# Mutating a minibinder against a molybdenum cofactor biosynthesis protein

The target is a molybdenum cofactor biosynthesis protein from Verrucomicrobiota.

Target sequence: MCVRKPIETLAIYVSEGHNFRGHHGGVPGTHPIIECESAELVAGKGIVGDRYFGFKEDYKAQVTFFDQAVHNEVCREFGAGLLPLGYRRNVLLSGVDLNTLIGKQFAIDGMVFQGTEECVPCHWMNDAMAHGVEDFLKGRGGLRTKVIEGGTLRVGPGTIEILGSE

Starting binder sequence: GLTRAERIIRSRAAPLQQFPISFDDPELREFMRRARQALARGDFDEAARQAQRAFAKAEEMNDPKYYPQAGQVFLFVSEARSLARRQRQ

Here is the predicted structure of the unmutated complex.
């Protein structure tokens, strides 16, 4: 049975390469996180211009999503003004519980994704966001996906259609 | 009133202005003071440039007590650059 409902893409983030930590002696900030109004998605590869585009065959995290509602909870617990690009997910989305999409195909405005697994929070979030964020996000760190049918993803209101298990 | 682009810039700049970054190192504090000053006047390129200097110094020092702040400054730089791009469009 298909479930169809409104959602909103609140932000799209990409990064062309490795960031600052772990590159002692390197040029700081050479691969900033870039916020985009739209992104080109290519089936089997991910987001054009993102560091994981075409990373490897059948990669489970071609596009990653984060839930705006979860970000709101982080702000309530750890303080206003935290920047959601610090989660290092590609798409900030509202209107759907991302964990319900694990193991399912879903469409956003005609682009089709396969939810593969949760994005497990990592220790780095304690540095980038706030101390304790990693533990706070356990079980709700976001969604890893594969792109099944590509297109142009745009910031703004849209529709999700849940197509069921693969 | 404000255009859509101006509303987006304002809504994204406000959290950045409040983003909590502090250093006990005088030079790092000065770079961030300059970055925030530039941000307050809407000079997002200069805000990013000064914050990048703070990031570079924090990385050069490689002192574990600054690792969280260096990560926060990196996010500041990234957001300021995004705002600069939007402003040029």
């Amino acid at each position: 049975m298909c479930v169809r409902k409104p959602i909103e893409t609140l932000a799209i983030y990409v990064s062309e390469g490795h960031n600052f930590r772990g590159h002692h002696g390197g040029v700081p900030g050479t691969h900033p996180i870039i916020e985009c109004e739209s992104a080109e998605l290519v089936a089997g590869k991910g987001i054009v211009g993102d560091r994981y585009f075409g990373f490897k065959e059948d990669y489970k995290a071609q596009v990653t999503f984060f839930d705006q509602a979860v970000h709101n909870e982080v702000c309530r617990e750890f303080g206003a003004g935290l920047l959601p690009l610090g989660y290092r997910r590609n798409v900030l989305l509202s209107g759907v519980d991302l964990n319900t999409l694990i193991g399912k195909q879903f469409a956003i405005d005609g682009m089709v994704f396969q939810g593969t697994e949760e994005c497990v929070p990592c220790h780095w979030m304690n540095d980038a966001m706030a101390h304790g964020v990693e533990d706070f996000l356990k079980g709700r760190g976001g969604l890893r996906t594969k792109v099944i049918e590509g297109g142009t993803l745009r910031v703004g209101p849209g529709t999700i259609e849940i197509l069921g298990s693969e | 009133g404000l255009t859509r682009a101006e509303r987006i810039i304002r809504s994204r700049a406000a959290p950045l202005q409040q983003f909590p970054i502090s250093f006990d190192d005088p030079e790092l504090r000065e770079f961030m003071r300059r970055a925030r000053q530039a941000l307050a006047r809407g000079d997002f390129d200069e805000a990013a440039r000064q914050a990048q200097r703070a990031f570079a110094k924090a990385e050069e020092m490689n002192d574990p007590k600054y690792y969280p702040q260096a990560g926060q400054v990196f996010l500041f730089v990234s957001e300021a650059r995004s705002l600069a791009r939007r402003q040029r469009q």

All structures and effects on binding described here are computed predictions, not laboratory measurements.

## Candidate 1: R85L

R85L, in the binder's fourth helix, leaves predicted binding about level with the starting design, which remains the reference. The arginine hydrogen-bonds to the backbone of target E35, while leucine finds no lasting partner. That bond looks dispensable, although a new salt bridge from binder E59 to target R21 may compensate.

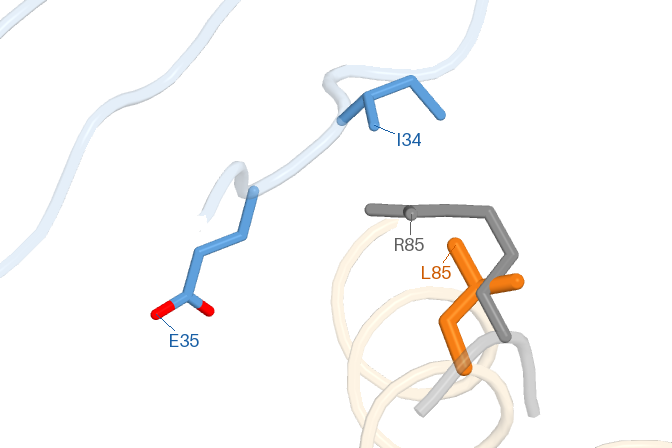
R85L beside target I34 and E35, with the old side chain in gray, the new one in orange and target residues in blue. Throughout, dashed lines are the polar contacts of just the one model drawn; the text counts only contacts that most of the models share.

## Candidate 2: G71I

With G71I in helix 4, the modelled interface improves greatly, and this candidate becomes the reference. Glycine only grazes target F20 and W124. Isoleucine rests against target P28 and the helical residues W124, D127 and A128, probably filling empty space and burying nonpolar surface. Binder R4 also gains a salt bridge to target E37.

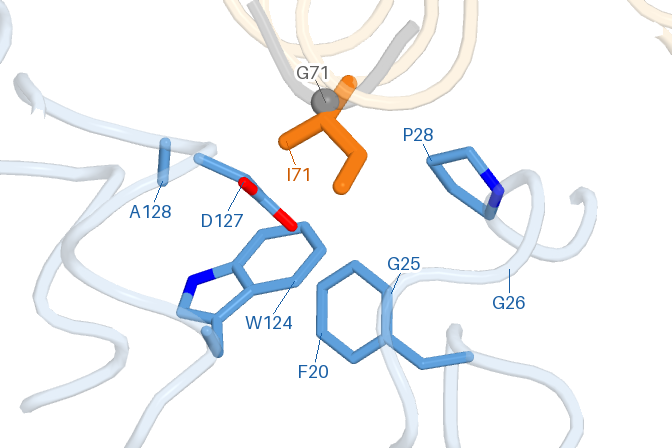
G71I among target F20, P28, W124, D127 and A128.

## Candidate 3: R12H

Computed binding goes down with R12H in helix 1, so arginine stays. Binder R12 forms a salt bridge with target E35 and a hydrogen bond to the backbone of target L10. Histidine touches and hydrogen-bonds to E35 but loses both of those interactions, plausibly because it is shorter and mostly uncharged.

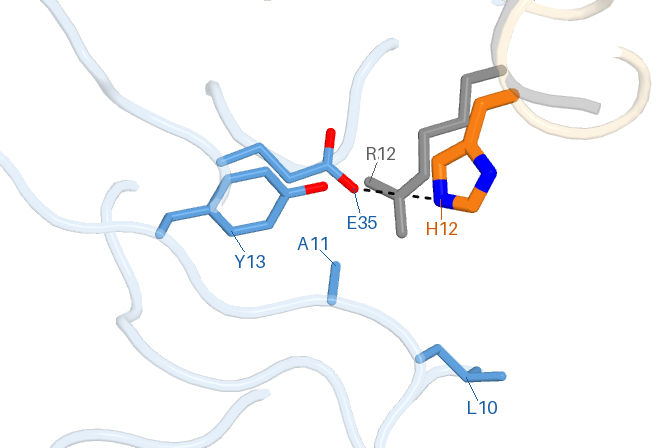
R12H with target L10, A11, Y13 and E35.

## Candidate 4: L16E

The predicted effect of L16E in helix 1 is strongly negative, and the mutation is dropped. Leucine lies against target L83, a hydrophobic loop residue that would offer a carboxylate nothing in return for shedding water. This is only a likely explanation, since the mutant cannot be placed reliably on the target.

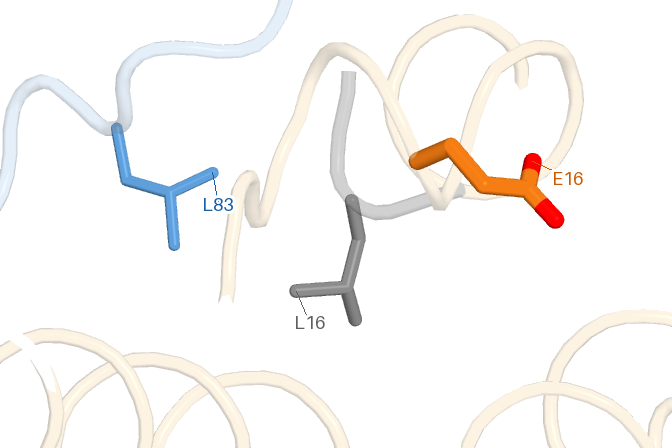
L16E near target L83, with the variant laid onto the reference pose.

## Candidate 5: F74D

Predicted binding is weaker with F74D in helix 4, so the reference stands. The phenyl ring covers target P28, H31, P32 and I33, whereas aspartate holds no stable contact. Binder F55 also loses touch with target P28. A negative charge appears to suit this proline-rich surface poorly.

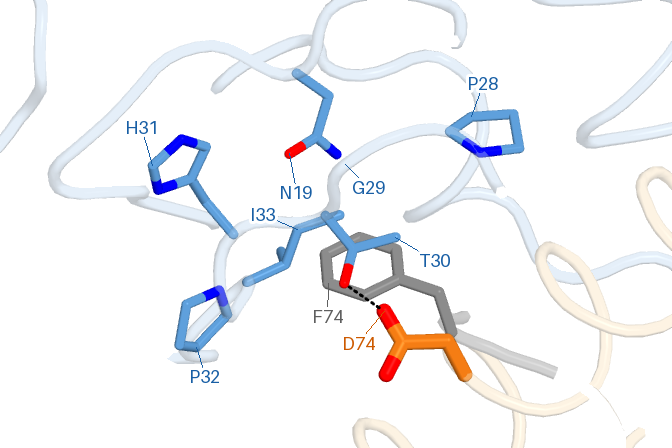
F74D alongside target N19 and the stretch from P28 to I33.

## Candidate 6: F19L

F19L, in the loop after helix 1, makes little difference to computed binding and is not kept. Phenylalanine spans target G81, L82 and L83, while leucine reaches only L83. Gains elsewhere, including a hydrogen bond from binder Q72 to the backbone of target A128, may offset the smaller footprint.

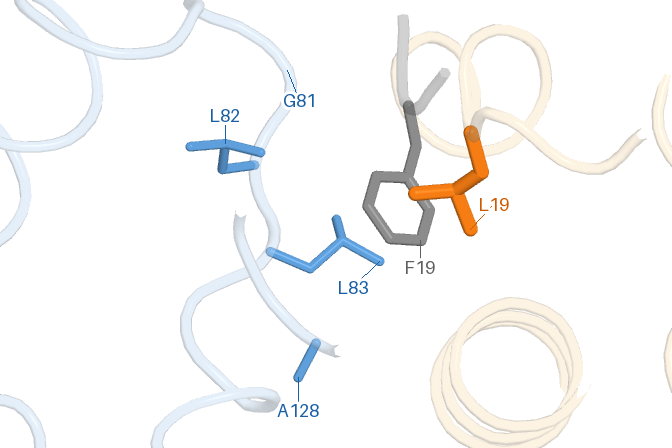
F19L with target G81, L82, L83 and A128.

## Candidate 7: A40S

The predicted effect of A40S in helix 2 is neutral, and alanine is retained. Neither side chain engages the target consistently, so the added hydroxyl presumably has nothing to contribute to the interface.

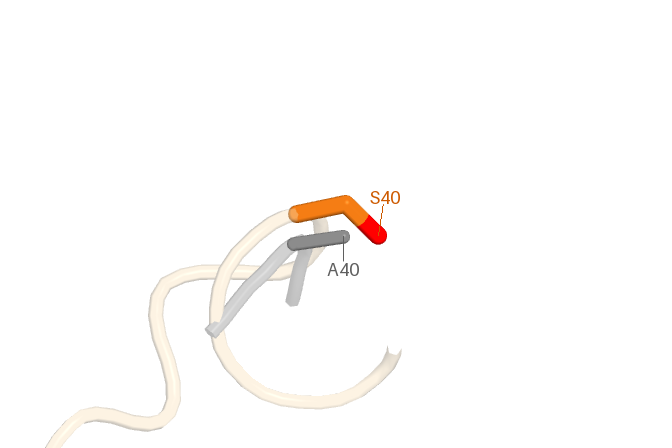
A40S, with no target residue near enough to draw.

## Candidate 8: P15D

P15D in helix 1 makes predicted binding stronger and joins G71I in the reference. Both residues sit against target G81, so the local contact does not explain the gain. Removing a proline may relax the helix. Elsewhere, binder R4 switches its salt bridge from target E37 to E8, and binder S82 gains a hydrogen bond to target E35, while binder R86 loses its pairing with E37.

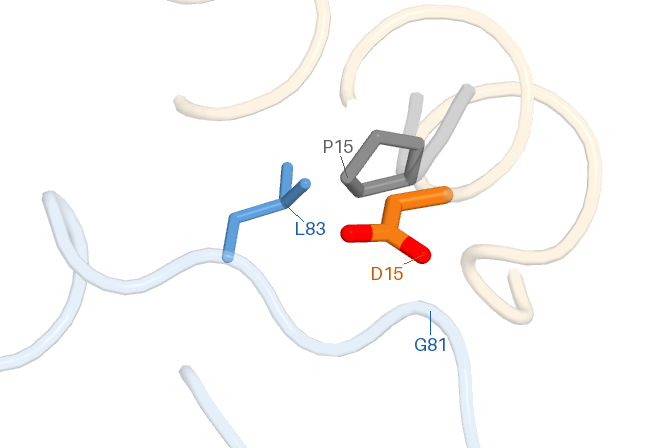
P15D next to target G81 and L83.

## Candidate 9: F19I

The modelled interface deteriorates sharply with the loop mutation F19I, which is discarded. Isoleucine keeps target L83 but lets go of L82, and binder P68 parts from target D127. Leucine was tolerated with a similarly reduced footprint, so losing L82 is an incomplete explanation. Branching close to the backbone may matter, as may the presence of D15 in the binder.

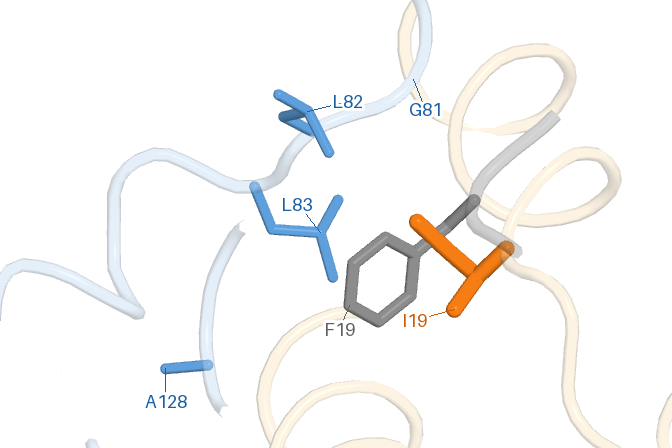
F19I with target G81, L82, L83 and A128.

## Candidate 10: S78Q

Computed binding holds steady with S78Q in helix 4, and serine stays. Serine touches target I33, while glutamine also hydrogen-bonds to its backbone and reaches target L85. However, binder F74 loses contact with target P32, so the longer side chain may merely trade interactions.

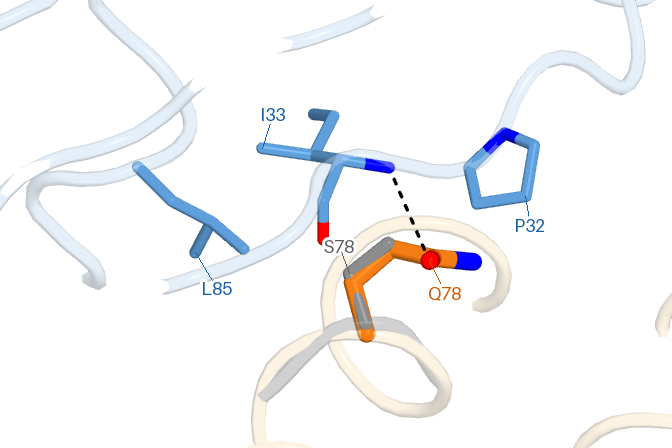
S78Q beside target P32, I33 and L85.

## Candidate 11: Q89L

Predicted binding is much weaker with Q89L at the binder's C-terminus, so it is left out. The glutamine only brushes target E37, and the mutant yields no trustworthy binding arrangement. Such a faint contact does not account for so large a drop.

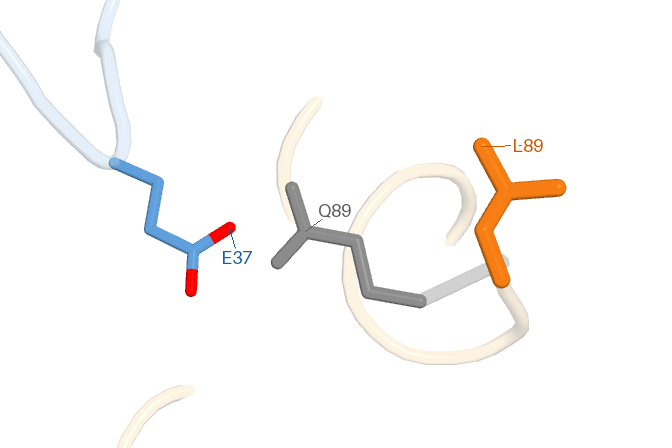
Q89L near target E37, with the variant laid onto the reference pose.

## Candidate 12: L75I

L75I in helix 4 sends computed binding far down, and leucine is kept. Leucine nestles against target L85, G86 and A128, bridging two helices. Isoleucine contacts target L83 and L85 instead, and binder L16 loses its hold on L83. Because these side chains are isomers, shape is the likely problem.

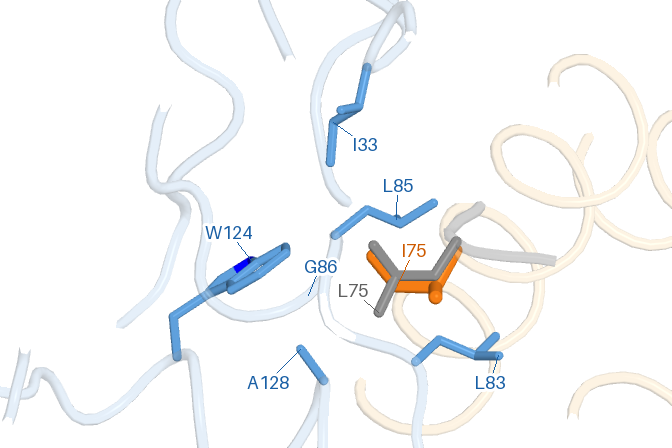
L75I among target I33, L83, L85, G86, W124 and A128.

## Candidate 13: Q18R

With Q18R in helix 1, predicted binding is essentially unchanged, and the reference stands. Glutamine skims target A80 and G81, while arginine settles against A80. Closer contact with this small loop residue seems to add little.

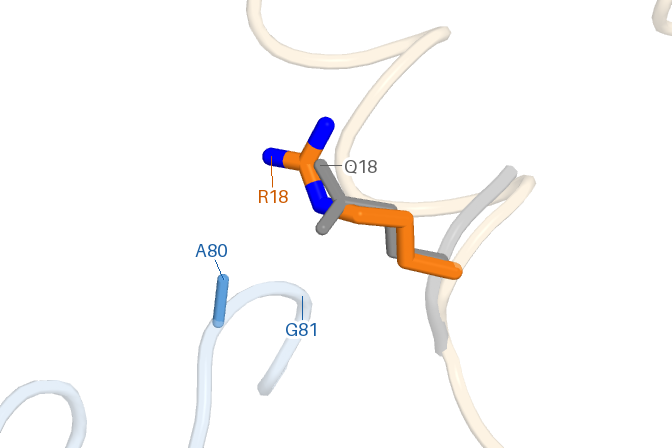
Q18R next to target A80 and G81.

## Candidate 14: L75Y

L75Y in helix 4 has a large negative predicted effect and is rejected. Tyrosine retains target L85, G86 and A128 and adds I33, although binder F55 comes away from target P28. Together with L75I, this suggests a site closely matched to leucine, where a bulky ring with a hydroxyl fits badly despite touching more.

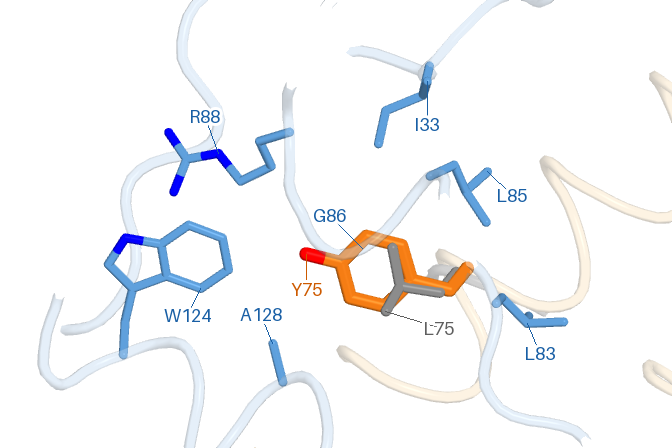
L75Y among target I33, L85, G86, R88, W124 and A128.

## Candidate 15: F74N

F74N in helix 4 leaves computed binding about the same and is not adopted. The ring's contacts with target N19, P28, H31, P32 and I33 give way to a hydrogen bond with the backbone of target G29. Asparagine can donate such a bond and charged aspartate cannot, which may explain their different outcomes, though the references also differ. Both separate binder F55 from target P28, so that loss alone seems tolerable.

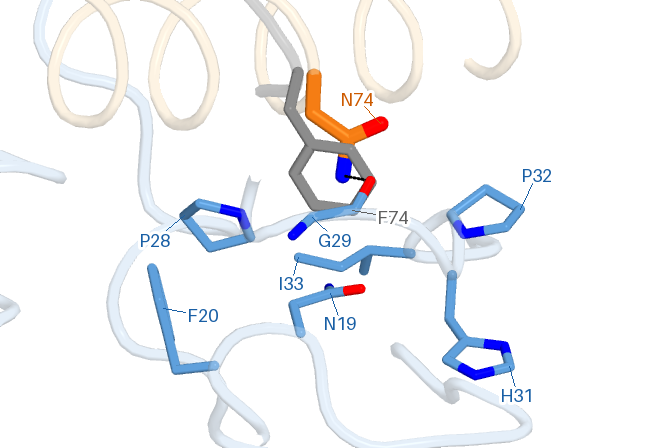
F74N with target N19, P28, G29, H31, P32 and I33.

## Candidate 16: Y67R

The modelled interface neither improves nor deteriorates with Y67R in helix 4, so tyrosine remains. It leans on target G26 and V27, while arginine keeps only V27. Binder F55 moves from target P28 to T30, suggesting that this target loop accepts several comparable arrangements.

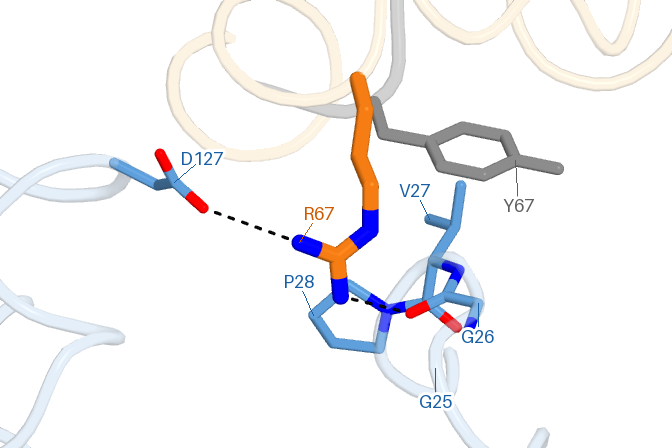
Y67R beside target G25 to P28 and D127.

## Candidate 17: E79Q

Computed binding goes up with E79Q in helix 4, and it is carried into the reference. The binder's glutamate sits close to target E35, which is also negative. Glutamine hydrogen-bonds to E35 and still touches target L85, so it probably turns repulsion into attraction with little change in size. Binder R12 also regains its hydrogen bond to the backbone of target L10, while binder Y67 leaves target G26 and V27.

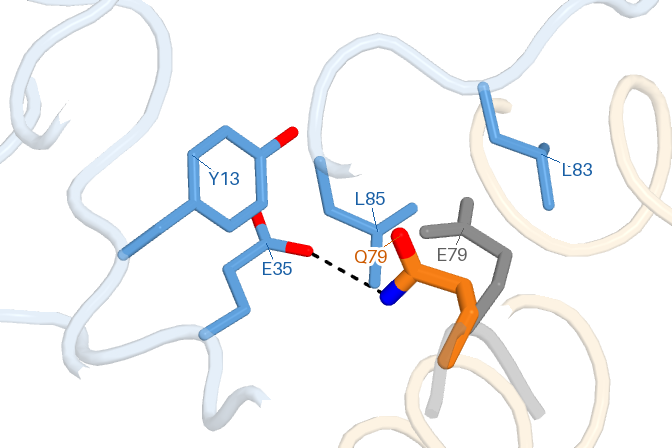
E79Q with target Y13, E35, L83 and L85.

## Candidate 18: Y67K

Y67K in helix 4 makes predicted binding far weaker and is not kept. Tyrosine now has no persistent target contact, while lysine forms a salt bridge with target D127. The binder shifts, breaking its R12 and Q72 hydrogen bonds to the target backbone and pulling its F19 off target L83. The new charge pair may come at the expense of the wider fit. Arginine, tolerated in the previous reference, formed no such bridge.

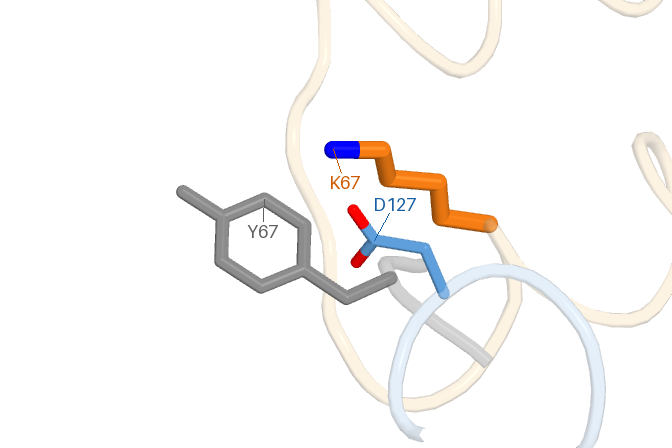
Y67K near target D127, with the old binder laid onto the new pose.

## The design carrying G71I, P15D and E79Q

The best design combines these mutations. Its predicted binding is far stronger than that of the start, and its interface is modelled with confidence.

Final binder sequence: GLTRAERIIRSRAADLQQFPISFDDPELREFMRRARQALARGDFDEAARQAQRAFAKAEEMNDPKYYPQAIQVFLFVSQARSLARRQRQ

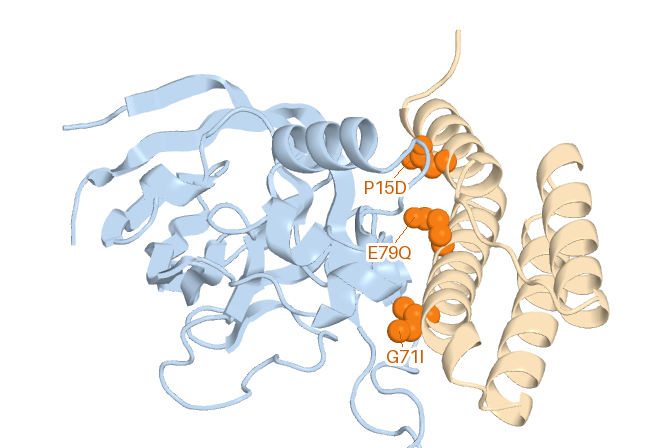
The whole final complex, with the target in pale blue, the binder in pale orange and the side chains changed by G71I, P15D and E79Q as orange spheres.

## What this target wants from a binder

The predictions favor a well-fitted hydrophobic center on binder helix 4, with isoleucine at 71 against target W124, D127 and A128, and leucine at 75 against target L85, G86 and A128. Beside it, binder L16 and F19 cover the target loop from G81 to L83, and leucine is tolerated at 19 in the background tested. Aspartate is preferred over proline at binder position 15.

Around target E35, the models favor positive charges and neutral hydrogen-bond donors, supplied by binder R12, R86, Q79 and S82. Binder position 74 accepts either phenylalanine or asparagine, and the substitutions tried at 18, 40, 78 and 85 make little difference.

In the binder, the predictions argue against acidic residues at 16, 74 and 79, histidine at 12, isoleucine at 19 or 75, and tyrosine at 75. They also disfavor lysine at 67 and, for unclear reasons, leucine at 89. An added contact appears worthwhile only when the rest of the interface can accommodate it.